Antibody design against the exodeoxyribonuclease 7 small subunit

An arginine stands in the middle of this site, on a helix where both antibody chains meet, with charged and hydrophobic side chains around it. The target is the exodeoxyribonuclease 7 small subunit from Candidatus Cloacimonadota, possibly a single domain of it, and the binder is an antibody Fv. All structures and binding effects described here are computed, and none is measured.

Target sequence: MENTNPEELSFEEALKALEEIVDRLSNNANNLDEMLKLYARGVEYLKRCQAKLGEAEARIKILSEELPGKIQEMSNGS

Starting heavy and light chains: VH: EVKLVESGGGLVKPGGSLKLSCAASGFNFSSYEMSWIRQTPEKRLEWVATIMMNPDIKYYPDSVKGRFTISKDNARNTLYLQMSSLRSGDTALYYCTRLSLALLGLDVWGQGTTVTVSS VL: DVLMTQTPLSLPVSLGDQASISCRSSQSLTLSSSLTYLEWYLQKPGQSPKLLIYKASNRFSGVPDRFSGSGSGTDFTLKISRVEAEDLGVYYCFQNFFTTSTFGSGTKLEIK

A model of the two together, with the target as the first chain:
Amino acid sequence: MENTNPEELSFEEALKALEEIVDRLSNNANNLDEMLKLYARGVEYLKRCQAKLGEAEARIKILSEELPGKIQEMSNGS
Amino acid sequence: EVKLVESGGGLVKPGGSLKLSCAASGFNFSSYEMSWIRQTPEKRLEWVATIMMNPDIKYYPDSVKGRFTISKDNARNTLYLQMSSLRSGDTALYYCTRLSLALLGLDVWGQGTTVTVSS
Amino acid sequence: DVLMTQTPLSLPVSLGDQASISCRSSQSLTLSSSLTYLEWYLQKPGQSPKLLIYKASNRFSGVPDRFSGSGSGTDFTLKISRVEAEDLGVYYCFQNFFTTSTFGSGTKLEIK
């Protein structure tokens, strides 16, 4: 299977990566460099999750505004 | 098309300074971790600097720490490497790269710009 | 710093042979079952390096299936099942797991 959109990270993929990083940070006592990089990477995955939620919220808002207008257009027709 | 183009290389004397630029196009520049990688005359690849999506988070190897500064200008889609106190060991072909977070890999590289440090 | 040790440094082959390249890190690069921060790059003569394998075992888009990556923890292997002329060049392993990132010294794949 070819990935034609390699810069796109799905919400589910980002959330899974974030969960795994948080789990490792909670249980890892071995190496400060590992912990610092994991934290920085975790913030990047978190931002991707937040962006995907914002996109979904924006899309839902647009649809929620369009739906009442479509219903009103239907009810005003003869 | 996704593209990275480096510029600003040249000949400089030891102790001198030089600023490299990398022009990015074809992608959402602010959403990517970016790095500078150099290739020595002996063909070794050496990581030089990384700037995270949060541009305040930067990493350097000890060999350049304190002498090089990576930065990016998201409005101009341009990555920079400010080099100072240059040494003969800094002679290399300098590549601009981006990291794909989905792949965890450096998926796009420029053609490189040559820096030569010579007396 | 994490040391990345590649062997061999030079690998002469005949076309059609299998090739195997080893990379060993001084510290584990495996975060979880799904996250291993080990990459392989190929640099053909006169070109920039190109990503071949990411997350230790996944082929990048357009990479032929004769390339395979394996390993976890500190030991990693890149295999080419049947070497073709277009596969010649220098192979590098790379880690981007720690605050410093490290390339291996390279393995030159060349015709015997």

Numbering runs sequentially along each chain and follows no antibody scheme. The arginine is target R41, which starts in a salt bridge with heavy E33 and also touches heavy L101 and light N96. The heavy loops cover target L9 and the helix from K37 to K47. Light CDR-L3 lies along target D33 to L38, and CDR-L1 reaches target E20 and R24. Each step mutates the best design so far, called the incumbent, and is compared with it.

Step 1, heavy L99F, is expected to enhance affinity. The leucine in CDR-H3 only grazes target R41, whereas the phenylalanine rests against it. An aromatic face suits the flat, charged end of an arginine, which probably explains the gain. Light F97 also trades target E34 for R24, and light T99 loses its hydrogen bond to target D33. This design becomes the incumbent.

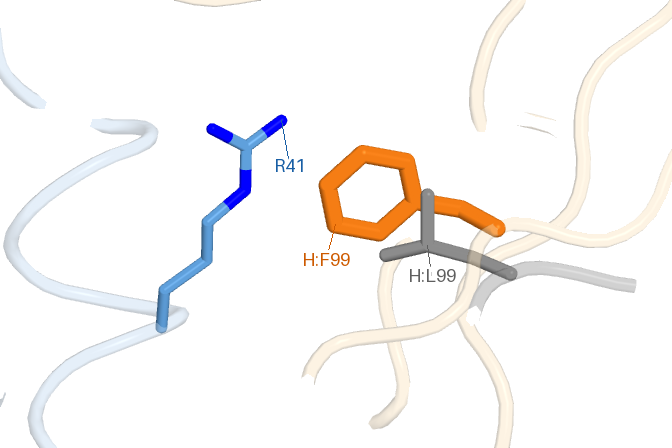
Heavy L99F beside target R41, with the old side chain gray, the new one orange and target residues blue. Only one of the repeated predictions is pictured each time, with dashes for its possible hydrogen bonds; the text follows the consensus of the predictions, so the two can differ.

Step 2, light S34Y, leaves predicted affinity about the same. The CDR-L1 serine makes only glancing contact with target K16 and E20. Tyrosine leans on K16, but heavy M52 loses contact with target A40, and the mutation is not kept.

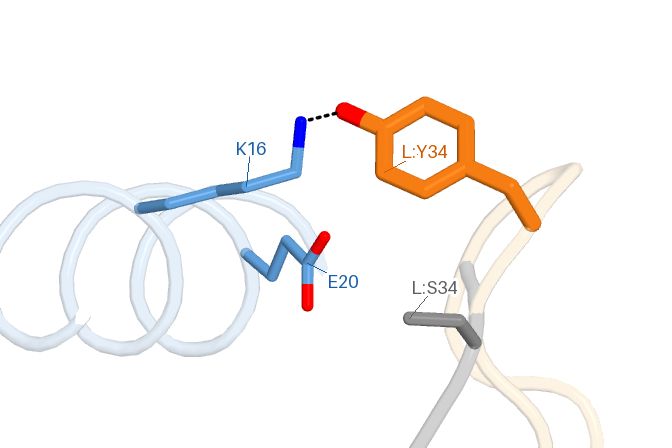
Light S34Y with target K16 and E20.

Step 3, light Y37K + F97E + S101D, is expected to make little difference. In CDR-L3, light E97 forms a salt bridge with target R24, and light D101 turns a hydrogen bond to target K37 into another. However, both aromatic contacts with target L38 disappear, and the new CDR-L1 lysine sits near the like charges of target R24 and R41. Gains and costs may cancel, and the incumbent stays.

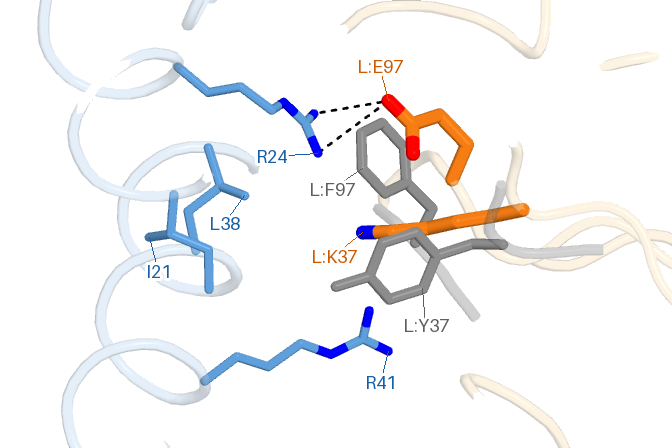
Light F97E and Y37K with target I21, R24, L38 and R41.

In step 4, heavy L103R has no clear effect on predicted affinity. Leucine and arginine at this CDR-H3 position both lie against target P6, and the arginine finds no salt bridge despite the nearby target E7. The mutation is dropped.

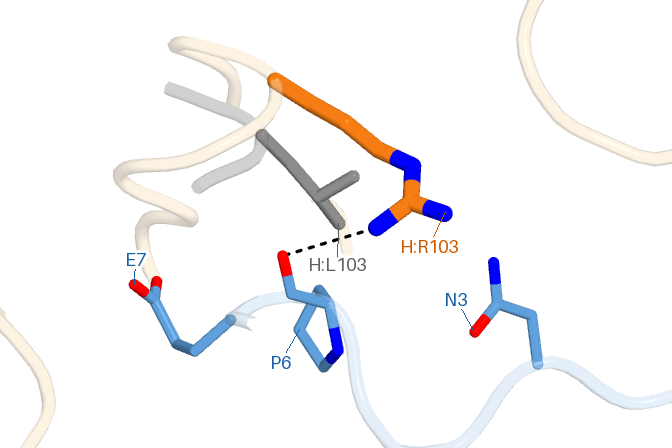
Heavy L103R with target N3, P6 and E7.

Step 5, light T30W, is also expected to be neutral. This CDR-L1 position goes from brushing target R24 to a backbone hydrogen bond with it, which needs no tryptophan and is also seen in the starting design. The large ring finds nothing to cover and is not carried forward.

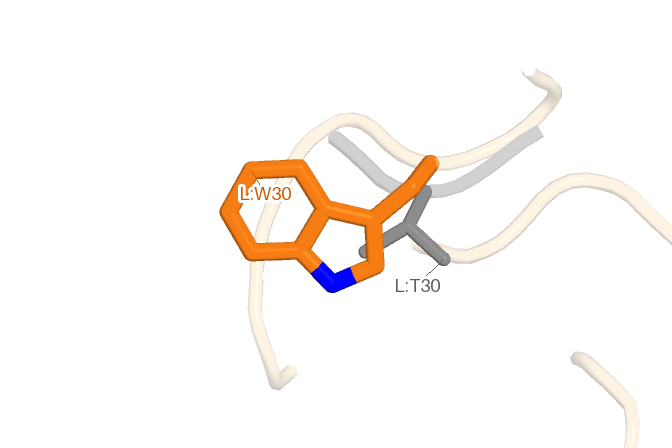
Light T30W, with no target residue close enough to be drawn.

Step 6, heavy E33K + light S32D + light N96I, is expected to reduce affinity sharply. The variant cannot be placed reliably on the target, so only the old contacts offer clues. Heavy E33K puts a positive charge in place of the salt-bridge partner of target R41. Light N96I removes a side chain that hydrogen-bonds to target K37 and R41, and light S32D brings an acid near target E20. Any of these could contribute, and all are discarded.

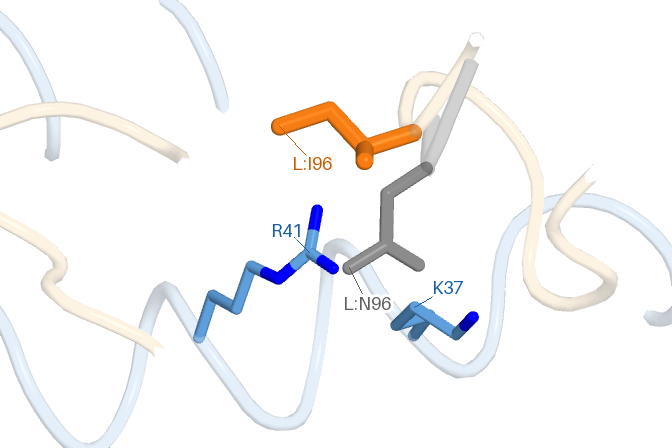
Light N96I with target K37 and R41, the variant laid onto the earlier design's pose.

With step 7, heavy I57F, affinity is expected to improve. The CDR-H2 isoleucine hardly reaches target A40, while phenylalanine covers both L36 and A40. The longer ring plausibly buries a hydrophobic patch that the branched side chain leaves open. Neighboring contacts adjust, with heavy M52 taking up target R41 as heavy L101 releases it. The incumbent now carries heavy L99F + I57F.

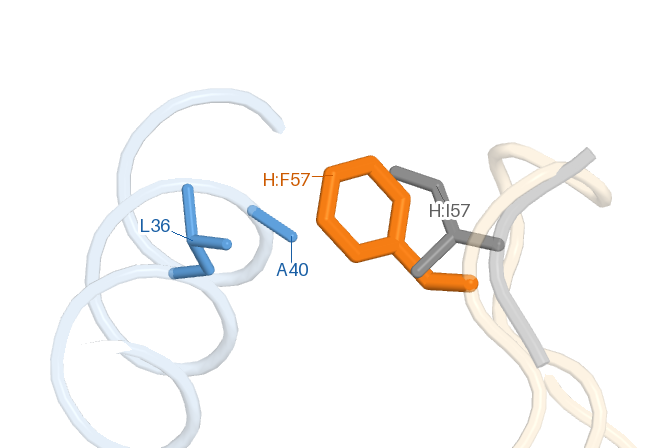
Heavy I57F with target L36 and A40.

Step 8, light T99N, is expected to reduce affinity greatly. The CDR-L3 threonine nestles against target D33, E34 and K37 and hydrogen-bonds to E34. Asparagine instead bonds to the backbone of target D33, L36 and K37, keeping its close side-chain fit only with E34. Heavy M52 loses target R41, and heavy M53 loses its backbone hydrogen bond to target E44. The contacts do not readily explain so large a drop. The incumbent keeps its threonine.

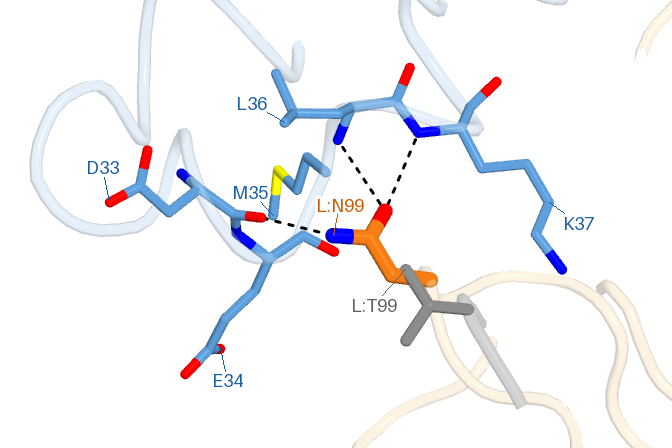
Light T99N with target D33, E34, M35, L36 and K37.

Step 9 tries light S34Y on the current incumbent, and expected affinity is again essentially unchanged. Here the serine has a hydrogen bond to target E20, which tyrosine exchanges for contact with target K16. The trade appears even, so serine stays.

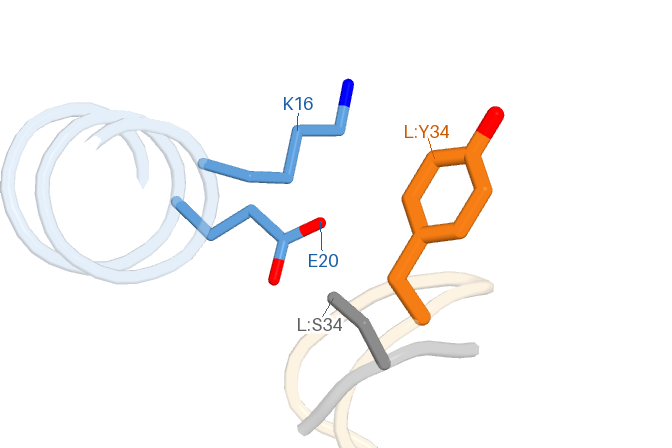
Light S34Y with target K16 and E20, the old binder laid onto the new pose.

Step 10, heavy L101N, brings a large expected reduction in affinity. The CDR-H3 leucine fits among target L9, E44 and Y45. Asparagine keeps L9 and has a backbone hydrogen bond to Y45, but no longer fits against E44 or Y45. The binder shifts, and heavy F57 comes off target L36. A polar amide is probably a poor substitute in this largely hydrophobic niche, and the mutation is rejected.

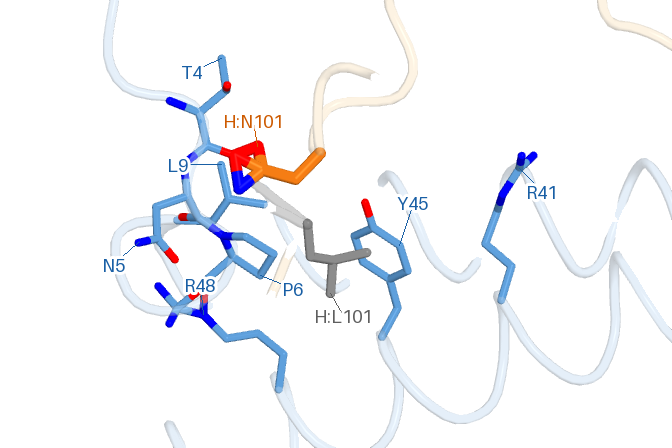
Heavy L101N with target T4, N5, P6, L9, R41, Y45 and R48.

Step 11, heavy F57I + heavy A102S + light S101E, is expected to reduce affinity. Light E101 gains a salt bridge with target K37. Heavy S102 bonds to the backbone of target P6 and keeps L9, but gives up the alanine's contacts with target E7 and E8. Heavy I57 loses hold of target L36 and A40. Given step 7, that reversion is a likely contributor, though the others may matter too. The incumbent stands.

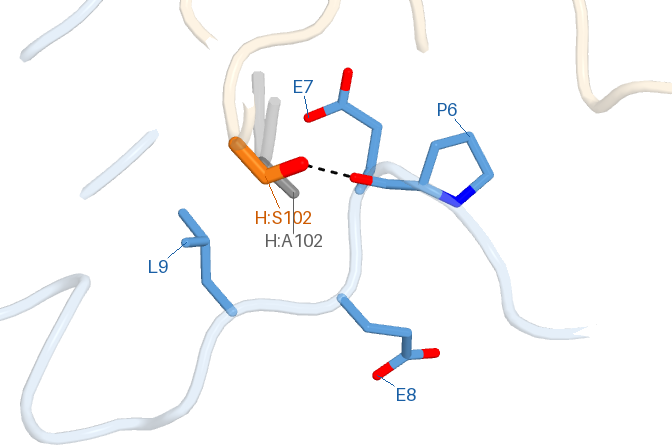
Heavy A102S with target P6, E7, E8 and L9.

For step 12, light F98A, the expected result is reduced affinity. Alanine preserves this CDR-L3 position's backbone hydrogen bond to target K37 but loses the ring's contact with target E34. Neighboring light N96 and T99 also lose backbone hydrogen bonds, suggesting that the phenylalanine both covers the target and helps seat the loop. It is retained.

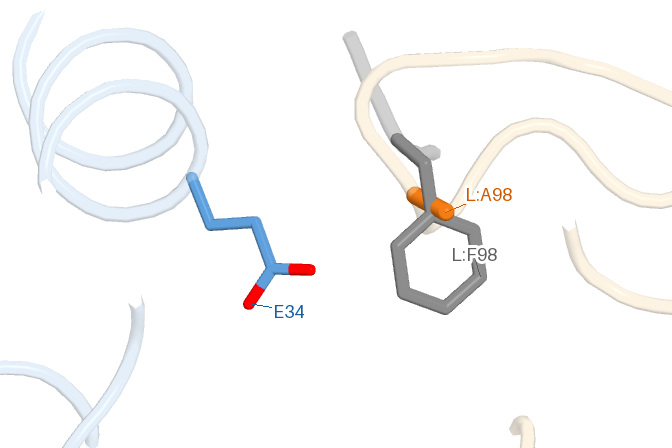
Light F98A beside target E34.

Step 13, light Y54A + F97W + T99A, is expected to lower affinity. Tryptophan adds target I21 to the contacts with R24 and L38, while the framework tyrosine has only a faint contact with target P6 to lose. Light A99 gives up the hydrogen bonds to target E34 and the contact with K37. The binder moves, and heavy L101 leaves target L9. No one mutation can be singled out, and none is kept.

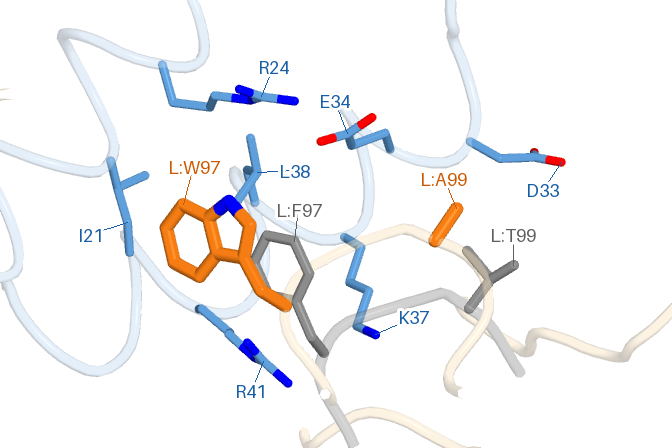
Light F97W and T99A with target I21, R24, D33, E34, K37, L38 and R41.

In step 14, heavy M52E is expected to reduce affinity. The CDR-H2 methionine spans target K37, A40 and R41. Glutamate makes a salt bridge with K37, as heavy E33 now does, but the broad nonpolar contact is gone and heavy F57 slips off target A40. The ion pairs apparently fail to repay that loss, so methionine remains.

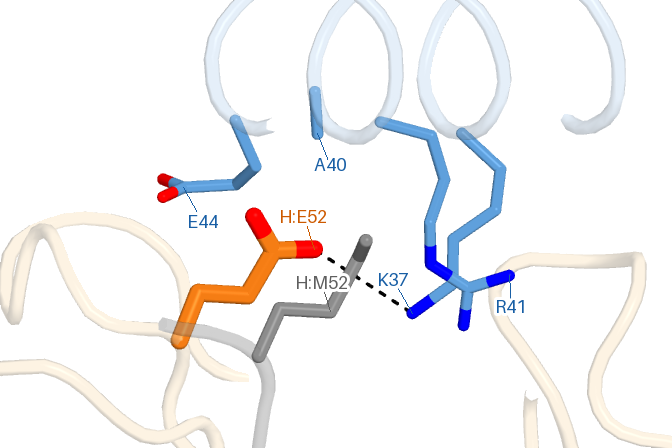
Heavy M52E with target K37, A40, R41 and E44.

Expected affinity also falls with step 15, heavy L103N + light L35F + light T99A. Light F35 extends its CDR-L1 contact from target A17 to K16 and E20, while heavy N103 loosens the contact with target E7. Light A99 retains only target D33, and heavy L101 again leaves target L9. Sharing light T99A with step 13 makes that mutation a suspect, but it is never tested alone. The incumbent is unchanged.

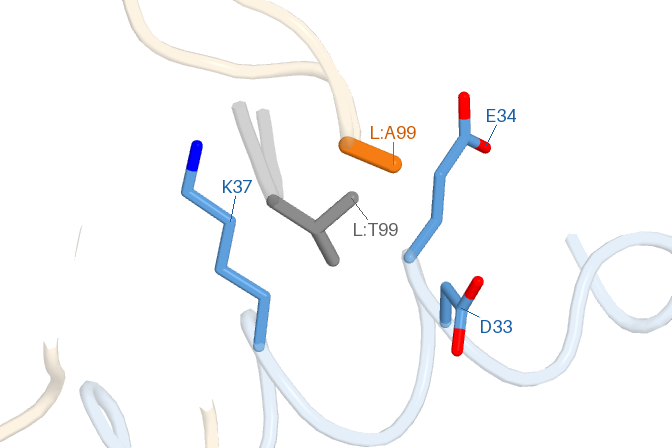
Light T99A with target D33, E34 and K37.

Step 16, heavy M53P + heavy Y59F + light T99N, is expected to enhance affinity. In CDR-H2, proline keeps the contact with target E44 without the backbone hydrogen bond, and heavy F59 lies against target L36 as well as K37. Light N99 bonds to the backbone of target D33, E34, L36 and K37. Heavy F57 gains target Y39, and heavy L101 regains target R41. Since light T99N alone fares badly in step 8, its effect seems to depend on the heavy mutations, perhaps because a stiffer, less polar CDR-H2 sits better beside it. All three enter the incumbent together.

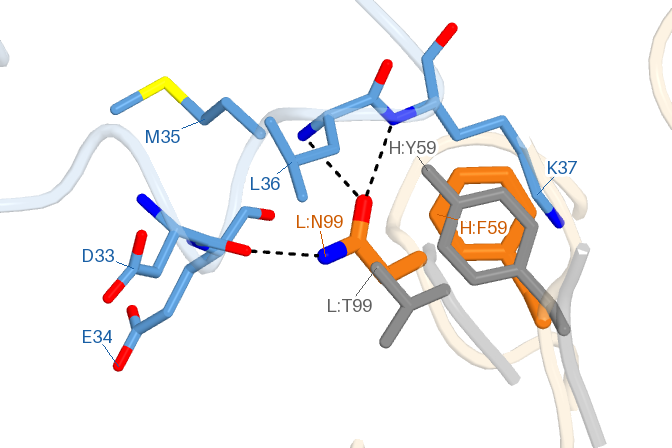
Light T99N and heavy Y59F with target D33, E34, M35, L36 and K37.

The best design overall is this one, carrying heavy M53P + I57F + Y59F + L99F and light T99N. It is expected to bind far better than the start, with moderate confidence in the modelled interface.

Final heavy and light chains: VH: EVKLVESGGGLVKPGGSLKLSCAASGFNFSSYEMSWIRQTPEKRLEWVATIMPNPDFKFYPDSVKGRFTISKDNARNTLYLQMSSLRSGDTALYYCTRFSLALLGLDVWGQGTTVTVSS VL: DVLMTQTPLSLPVSLGDQASISCRSSQSLTLSSSLTYLEWYLQKPGQSPKLLIYKASNRFSGVPDRFSGSGSGTDFTLKISRVEAEDLGVYYCFQNFFNTSTFGSGTKLEIK

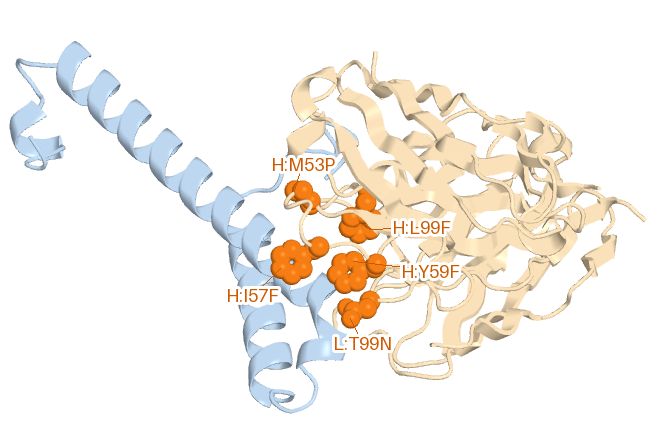
The whole final complex, with the target pale blue, the binder pale orange and side chains that differ from the start as orange spheres.

The predictions favor a binder that covers the helix from target L36 to Y45 with hydrophobic side chains. The clearest support is for phenylalanine at heavy 99 against target R41, phenylalanine at heavy 57 over target A40, leucine at heavy 101 between target L9 and Y45, and methionine at heavy 52 across target K37 and A40. Light 98 also prefers its ring to alanine. Heavy E33 and light N96 supply polar partners for target R41 and are best left in place, although neither is tested alone. Light 99 needs a hydrogen-bonding side chain near target E34, with asparagine favored only in the company of heavy P53 and F59.

The predictions discourage polar replacements at heavy 52 and 101, and charges that match nearby target residues look risky. No variant with an added salt bridge to target K37 or R24 comes out ahead, and extra bulk at light 30, light 34 or heavy 103 brings no expected gain.